# Substitutions in a minibinder against indole-3-glycerol phosphate synthase

The target is indole-3-glycerol phosphate synthase from Rhodospirillaceae.

Target sequence: MTILSNRLKPICDRRAEDVVAGKAQRSLSDIEREIANLPPTRGFTRAVTEPGALRVIAEIKRASPSAGTIRADSDPVAIALSYEAAGASALSILTEPHWFHGVDAELQAARAQVTIPVLRKDFIVDPWQVAETRLMADACLLIVAVLGESTADYLAQARSYGLDALVEVHDEAEMDIALKAGAELIGVNNRDLTTFIIDLANAERLRPRVPPGIGFVAESGLETPEDFARMRSIDAQAVLVGSALMRAPEPGAQLRYLLGQ

Starting binder sequence: SGSSGFSSREELEREMRRLMRRLPHLMEAAEEIAEMMEVVAARAAASSSSSSAAERERLKEEMEWLKFLLQKVMEQIRQTLEELMELAAAS

The predicted pose of the binder on its target:
């Protein structure tokens, strides 16, 4: 585990403790036996890299540290259905319980009601969580700032389960790690972990480093149709959008607006 | 007005818009950290009589880490506001 010097540290520390408790209840080999009996995933990478349009990964979260309770009485299943109806190519559902108040059962309930693939948006710090994610989702999130050079091993493990991975990077050094690891879908987070500045220029700066054949997703800071147009102009395959949708009175209607509908 | 190193009015206005977008995101980050600090404080209050020494020490470390992060974000806010004021004076 990389020593973190940013805002992810307290989140990752708590998740590491959750993993210890989880292993006591269900071993990695138990989970792997269950995986052997599952149908194939829904093809997250393919869905968000489909040619012809900028694709959207629409995010569901009830709360965040900054917003407090965003939608205390919202139904995640209803939001998932509204995102699918609005044209989302995939969902991202927060499952981190201590800071984002995510619930695995809510991801599972939403996934059961839609046909589009679902990313489990969480903080993977241990191989056990990659296997656990395969039980409930179509893709996992691998954060290079958390995993460092171990990213390659986690990615190989995800592939062995037929699980897609969104490999998240913040700068050139992390991008080099992701490319060396053989990532097929790279998410550039526009938030700098050390300065906390969100700037879409980060995605623009890093885009040229991603060769053809690897999916490019822009994350954070996407709030307006102009922001979407900006990401399309650099040939991003998809964007991941959360707070801009969840703050809106009707998240699905907001998504249609951002898509130009 | 004073020079800010920009070669045109258009460059000055573009830089001002960039900084104006940055400020709300920094304030959101500060709010995020403050809310995390409130969560840690609530956990510390709830655990004062029944939690292990290890849990109490972790909560203390989390609070100190969050205070450090908040200080960094507040410094970025201060620097952004100062730069905006300088650009506004130059316009």
């Amino acid at each position: 585990m990389t020593i973190l010097s940013n805002r992810l540290k307290p989140i990752c520390d708590r998740r590491a403790e959750d993993v210890v408790a989880g292993k006591a209840q269900r071993s990695l080999s138990d989970i792997e036996r269950e995986i052997a009996n599952l149908p194939p995933t829904r093809g997250f990478t393919r869905a968000v890299t489909e040619p012809g349009a900028l694709r959207v990964i629409a995010e569901i979260k009830r709360a965040s540290p900054s917003a407090g309770t965003i939608r205390a009485d919202s139904d995640p299943v209803a939001i998932a259905l509204s995102y699918e109806a609005a044209g989302a190519s995939a969902l991202s559902i927060l499952t981190e319980p201590h800071w984002f108040h995510g619930v695995d059962a809510e991801l599972q309930a939403a996934r059961a009601q839609v046909t589009i693939p679902v990313l489990r948006k969480d903080f993977i710090v241990d191989p056990w969580q990659v296997a656990e994610t395969r039980l409930m989702a179509d893709a996992c999130l691998l954060i290079v700032a958390v995993l460092g050079e171990s990213t390659a091993d986690y990615l190989a493990q995800a592939r062995s389960y037929g699980l897609d991975a969104l490999v998240e990077v913040h700068d050139e050094a992390e991008m080099d790690i992701a490319l060396k690891a053989g990532a097929e879908l790279i998410g550039v987070n526009n938030r700098d972990l050390t300065t906390f500045i969100i700037d879409l220029a980060n995605a623009e700066r890093l885009r040229p480093r991603v060769p053809p054949g690897i999916g490019f997703v822009a994350e954070s800071g996407l709030e307006t149709p102009e922001d979407f147009a900006r990401m399309r102009s650099i040939d991003a395959q998809a964007v991941l959008v959360g707070s801009a949708l969840m703050r809106a009175p009707e998240p699905g209607a907001q998504l249609r607006y951002l898509l130009g509908q | 007005s004073g020079s800010s190193g920009f070669s045109s009015r258009e460059e000055l206005e573009r830089e001002m818009r960039r900084l104006m977008r940055r400020l709300p995101h920094l304030m959101e980050a500060a709010e995020e950290i403050a809310e995390m600090m409130e969560v840690v404080a609530a956990r510390a209050a709830a655990s004062s009589s029944s939690s292990s020494a290890a849990e109490r020490e972790r909560l203390k470390e989390e609070m100190e880490w969050l205070k450090f992060l908040l200080q960094k974000v507040m410094e970025q806010i201060r620097q952004t506001l100062e730069e905006l004021m300088e650009l506004a004076a130059a316009s």

Nothing here is measured in an experiment: all structures and effects on binding are a model's predictions.

## Arginine 22 to aspartate, valine 73 to methionine

How does one substitution in each binder helix compare with the starting design, the initial reference?

The calculation disfavors the pair. In the reference, binder Arg22 lies against target Ile197, and binder Val73 against target Phe196. A short acid and a longer, flexible side chain may fit this hydrophobic loop less well, but the variant cannot be placed reliably.

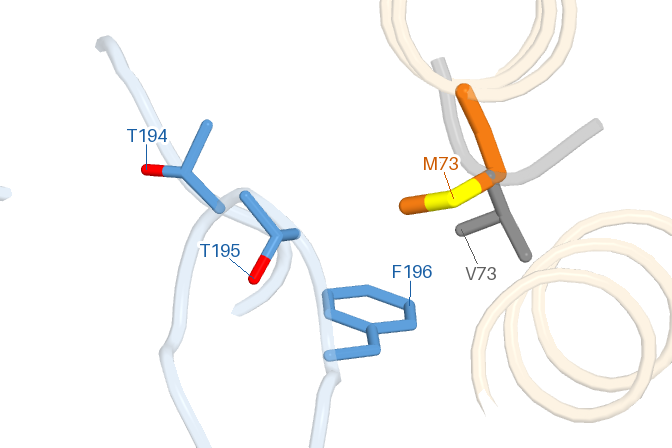
Valine 73 to methionine, with the old side chain gray, the new one orange, and target Thr194, Thr195 and Phe196 blue. The close-ups each come from a single predicted structure, whose polar contacts are dashed; the discussion ignores those that don't recur across predictions.

## Arginine 18 to leucine, histidine 25 to alanine

What if these two first-helix residues become nonpolar?

The modelled interaction gets weaker. Binder Arg18 forms a salt bridge with target Asp199, which leucine cannot make, and binder His25 rests on target Ile198, where alanine would offer less surface. Either loss could matter, and the variant's binding position is uncertain.

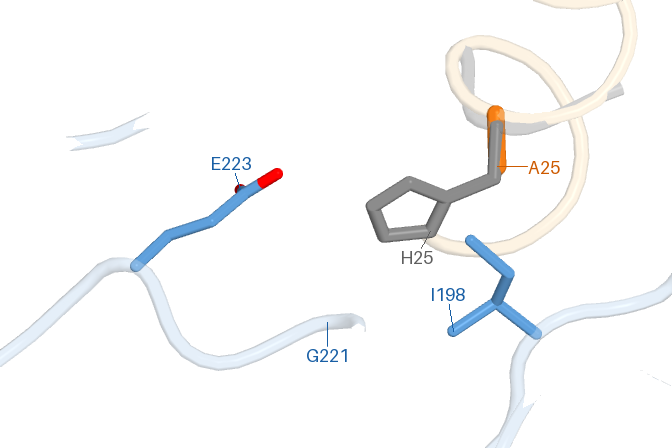
Histidine 25 to alanine, overlaid on the reference pose near target Ile198, Gly221 and Glu223.

## Alanine 29 to phenylalanine, alanine 34 to leucine

What comes of enlarging two alanines in the binder's first helix?

This variant is favored by the calculation. Binder Ala29 only grazes target Arg191 and Phe196, whereas Phe29 settles against Phe196. Position 34 makes no lasting contact before or after, and binder Glu32 loses its salt bridge to target Arg7. Aromatic packing plausibly explains the gain, though neither substitution is tested alone. Both enter the new reference.

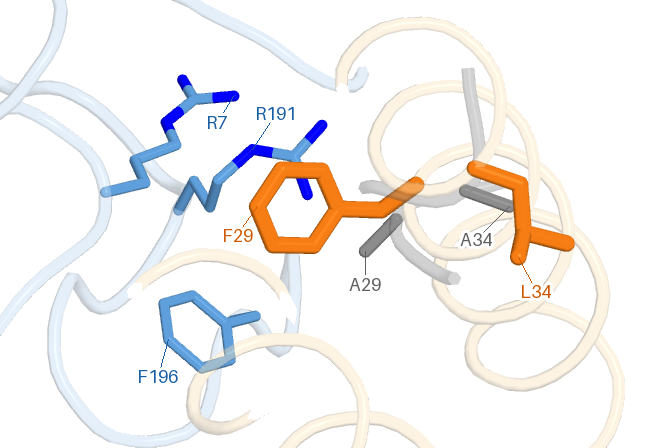
Alanine 29 to phenylalanine and alanine 34 to leucine, with target Arg7, Arg191 and Phe196.

## Histidine 25 to glutamine

How does glutamine fare at binder position 25?

It is computed to be strongly unfavorable. Binder His25 now both touches target Ile198 and hydrogen-bonds to target Glu223. Glutamine can also form hydrogen bonds, so the ring's shape may be what counts, although there is no dependable pose to check.

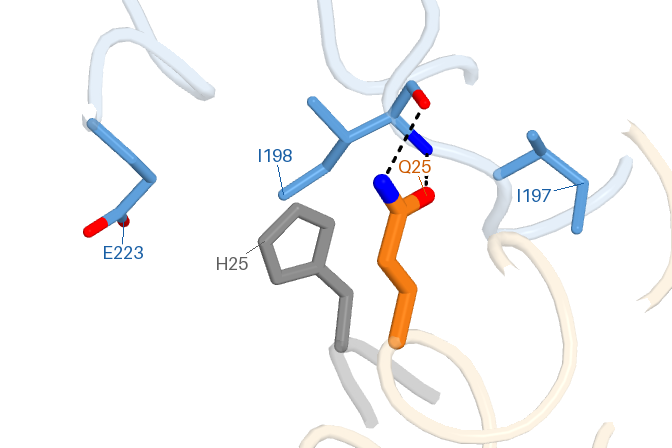
Histidine 25 to glutamine beside target Ile197, Ile198 and Glu223.

## Arginine 22 to alanine, leucine 26 to threonine

What happens when two binder side chains a helical turn apart get smaller?

The pair is disfavored by the calculation. Both original residues lean on target Ile197. Shorter replacements probably leave that hydrophobic side chain less covered, but the model finds no clear placement for the variant.

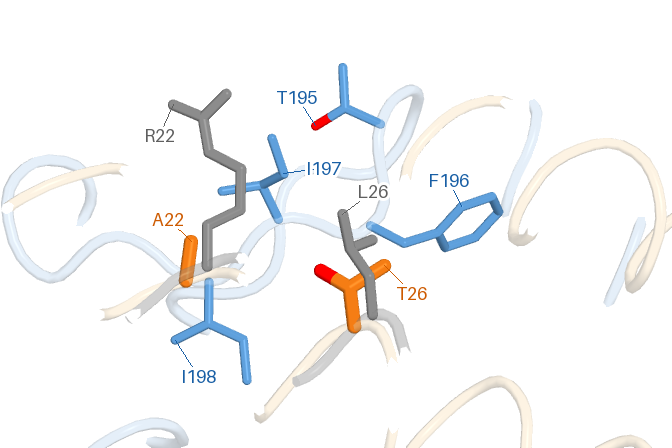
Arginine 22 to alanine and leucine 26 to threonine, with target Thr195 through Ile198.

## Proline 24 to arginine, valine 39 to isoleucine

How does the model respond to these widely spaced first-helix substitutions?

The modelled interaction gets stronger. Binder Pro24 has no consistent partner, while Arg24 forms a salt bridge with target Glu223 despite the nearby positive charge of target Arg247. Binder Arg21 also gains a bridge to Glu223. Binder Val39 brushes target His98, but Ile39 holds no steady contact. Charge pairing and removal of a helix-disrupting proline are plausible causes, though the substitutions are not separated. Both are carried forward.

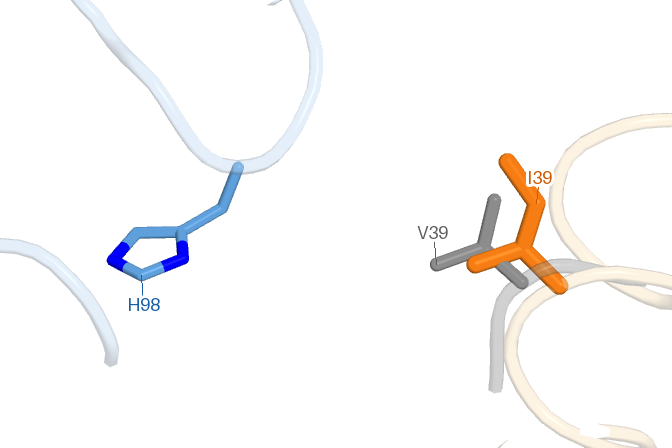
Valine 39 to isoleucine, with target His98.

## Glutamate 28 to histidine, glutamate 62 to methionine

What follows from removing an acid from each binder helix?

The calculation heavily disfavors it. Binder Glu28 skims target Ser66, while His28 meets target Arg247. Binder Met62 keeps Glu62's contact with target Trp99 and adds His98, but gives up the salt bridge to target Arg14.

Elsewhere, binder His25 and Ile39 gain packing, while binder Arg18, Leu26 and Arg43 lose their links to target Asp199, Ile197 and His98, respectively. The added packing apparently cannot offset the losses.

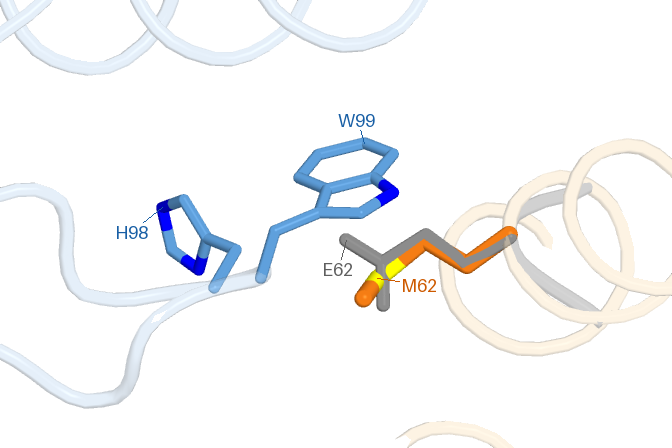
Glutamate 62 to methionine near target His98 and Trp99, with the old binder overlaid on the new pose.

## Arginine 43 to tryptophan

What does a large aromatic residue do at binder position 43?

The modelled interaction becomes much weaker. Binder Arg43 hydrogen-bonds to the backbone of target His98, although it sits near the like charge of target Arg14. Trp43 lies against Arg14 but lacks that bond, suggesting that the bond is worth more than relief from repulsion.

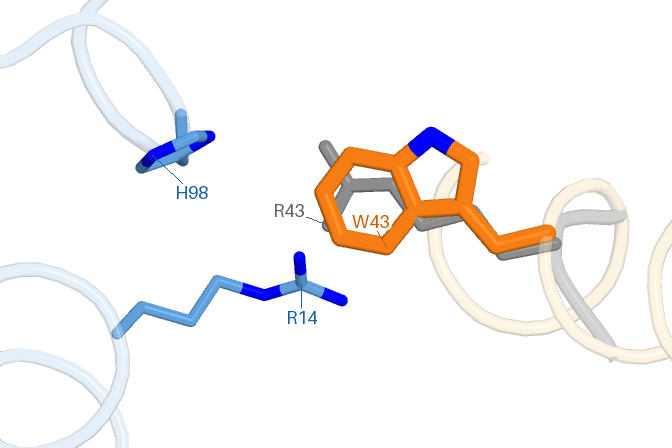
Arginine 43 to tryptophan, with target Arg14 and His98.

## Valine 40 to isoleucine, arginine 43 to threonine

And if binder position 43 shrinks while position 40 grows?

This is computed to be very unfavorable. In the reference, binder Val40 touches target Trp99. Isoleucine might crowd that ring, and threonine is probably too short to reach the target's His98 backbone as arginine does. The variant's own contacts remain unresolved.

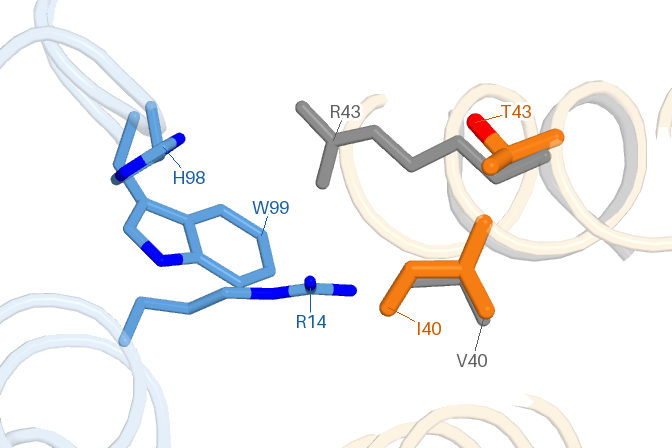
Valine 40 to isoleucine and arginine 43 to threonine, overlaid on the reference pose by target Arg14, His98 and Trp99.

## Glutamate 28 to glutamine, arginine 58 to tyrosine

How does the binder fare with an acid and a base both made neutral?

The variant is strongly disfavored by the calculation. Binder Glu28 has only a glancing contact with target Ser66, but binder Arg58 pairs with target Glu17, close to target Arg14. Losing that salt bridge may be costly, though no trustworthy pose emerges.

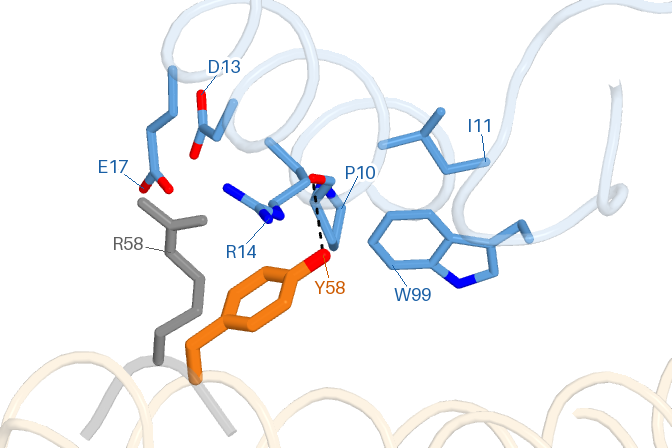
Arginine 58 to tyrosine, with target residues including Arg14, Glu17 and Trp99.

## Phenylalanine 29 to tryptophan, glutamate 62 to methionine

What if methionine at binder position 62 comes with a bigger ring at 29?

The modelled interaction weakens sharply. Binder Phe29 fits against target Arg7 and Phe196, where tryptophan may be too bulky, and methionine again cannot pair with target Arg14. With the variant's placement uncertain, neither substitution can be singled out.

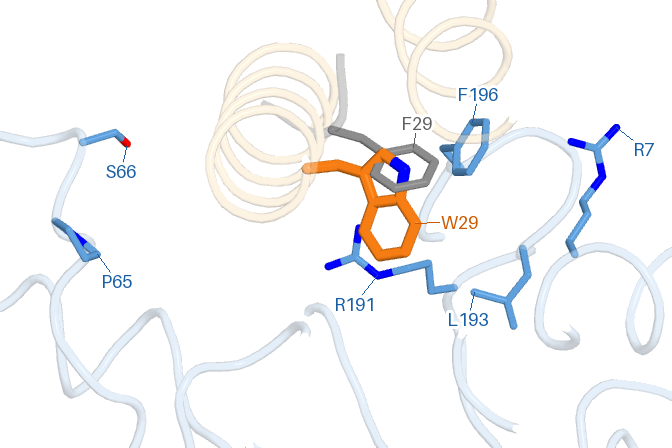
Phenylalanine 29 to tryptophan, with target residues including Arg7, Arg191 and Phe196.

## Arginine 21 to histidine, glutamate 55 to aspartate

What is the effect of a shorter polar side chain in each binder helix?

It is computed to be highly unfavorable. Binder Arg21 bridges to target Glu223 and Asp227 and hydrogen-bonds to the target's Gly221 backbone, while binder Glu55 pairs with target Arg14. Histidine is mostly uncharged and aspartate has less reach, so both sites could suffer, but the model settles on no clear arrangement.

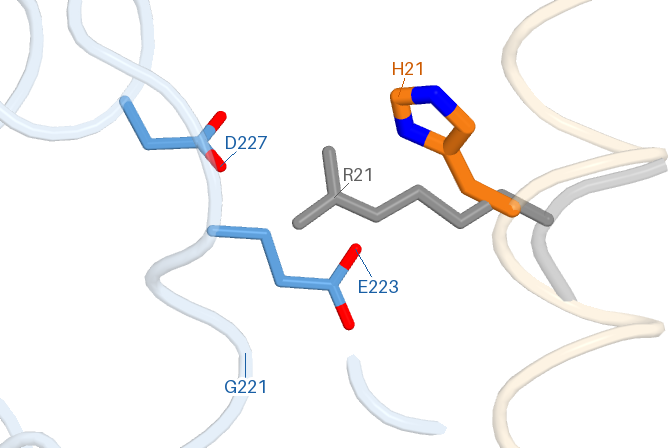
Arginine 21 to histidine beside target Gly221, Glu223 and Asp227.

## Glutamate 35 to phenylalanine

How does an aromatic ring compare with the acid at binder position 35?

The modelled interaction is essentially unchanged, and the reference keeps glutamate. Binder Glu35 hardly reaches target Gly68 and Thr69, while Phe35 rests on target Pro65. That new packing brings no evident benefit.

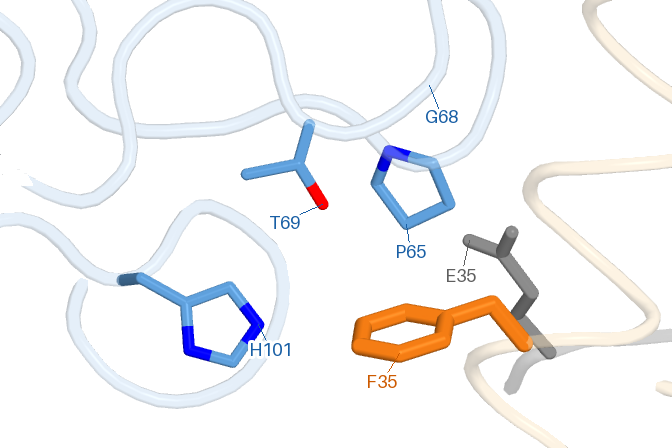
Glutamate 35 to phenylalanine, with target Pro65, Gly68, Thr69 and His101.

## Glutamate 32 to histidine

What about histidine one turn earlier in the binder?

The calculation disfavors it by a wide margin. Binder Glu32 lies along target Pro65 and Ser66. A rigid ring may fit poorly there, but without a reliable pose the contacts do not explain so large an effect.

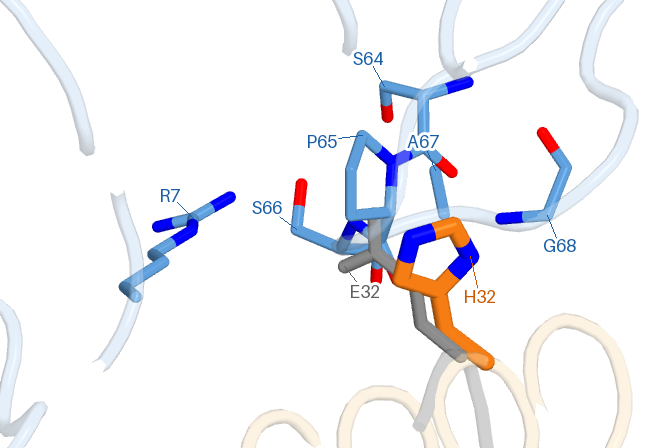
Glutamate 32 to histidine, overlaid on the reference pose near target Arg7 and Ser64 through Gly68.

## Arginine 22 to methionine, leucine 26 to threonine

How does threonine at binder position 26 fare alongside methionine at 22?

The modelled interaction gets far weaker. Binder Met22 preserves arginine's contact with target Ile197. Binder Leu26 packs against target Phe196 and Ile197, however, and Thr26 scarcely reaches them. Both variants containing Thr26 are disfavored, which suggests a need for hydrophobic bulk here, though both also change Arg22.

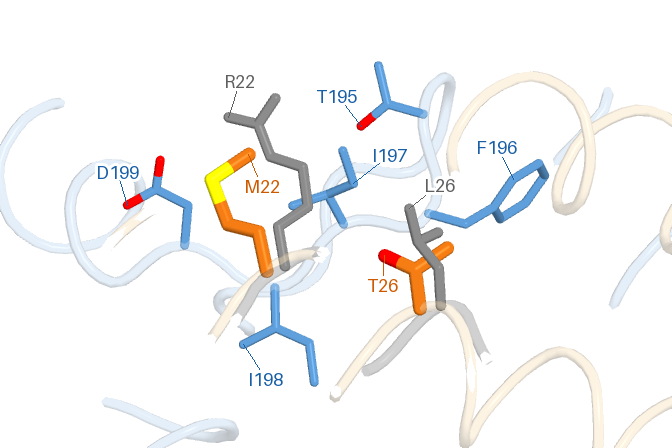
Arginine 22 to methionine and leucine 26 to threonine, with target Thr195 through Asp199.

## Leucine 66 to valine

What does a smaller hydrophobic residue do in the binder's second helix?

It is computed to be favorable and joins the reference. Neither side chain contacts the target steadily. Elsewhere, binder Arg43, Trp65 and Lys72 gain packing against target Arg14, Ile11 and Phe196, respectively, while binder Arg18 loses its bridge to target Asp199. The effect seems indirect, perhaps a shift in how the helices sit.

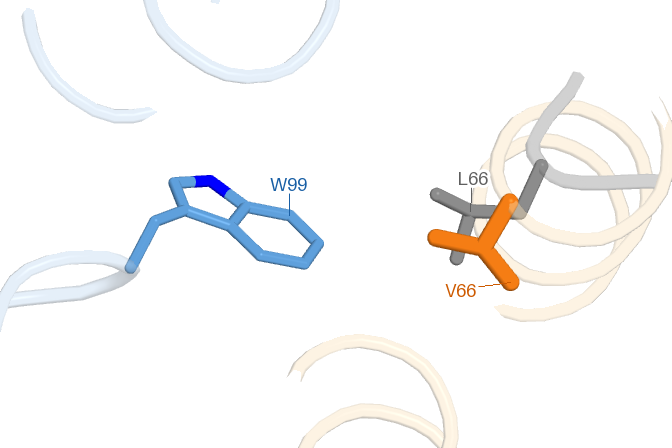
Leucine 66 to valine, with target Trp99.

## What does this target want from a binder?

The best design overall combines proline 24 to arginine, alanine 29 to phenylalanine, alanine 34 to leucine, valine 39 to isoleucine and leucine 66 to valine. The calculation strongly favors it over the start and predicts its interface with confidence.

Final binder sequence: SGSSGFSSREELEREMRRLMRRLRHLMEFAEEILEMMEIVAARAAASSSSSSAAERERLKEEMEWVKFLLQKVMEQIRQTLEELMELAAAS

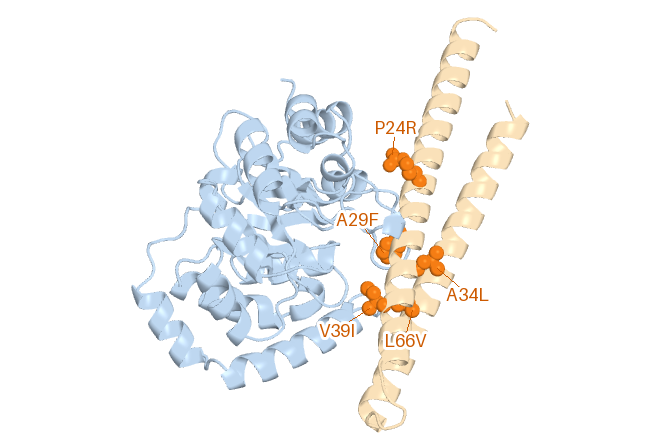
The final complex, with the target pale blue, the binder pale orange and side chains that differ from the start as orange spheres.

The predictions favor nonpolar cover for the target's hydrophobic loop. Binder Phe29, Leu69, Val73 and Lys72 gather around target Phe196, while the long chain of binder Arg22 and the ring of His25 cover target Ile197 and Ile198. Target Trp99 anchors another patch, met by hydrophobic binder residues Met36, Val40 and Trp65.

They also favor polar side chains with enough reach. Binder arginines 21 and 24 and His25 engage the target's acidic Glu223 region. Binder Glu62 pairs with target Arg14, binder Arg58 with target Glu17, and binder Arg43 bonds to the target's His98 backbone.

The predictions argue most directly against glutamine at binder position 25, histidine at 32 and tryptophan at 43, each tested alone. Paired substitutions also suggest avoiding a smaller residue at 26, a larger ring at 29, or loss of charge at 21, 22, 58 or 62.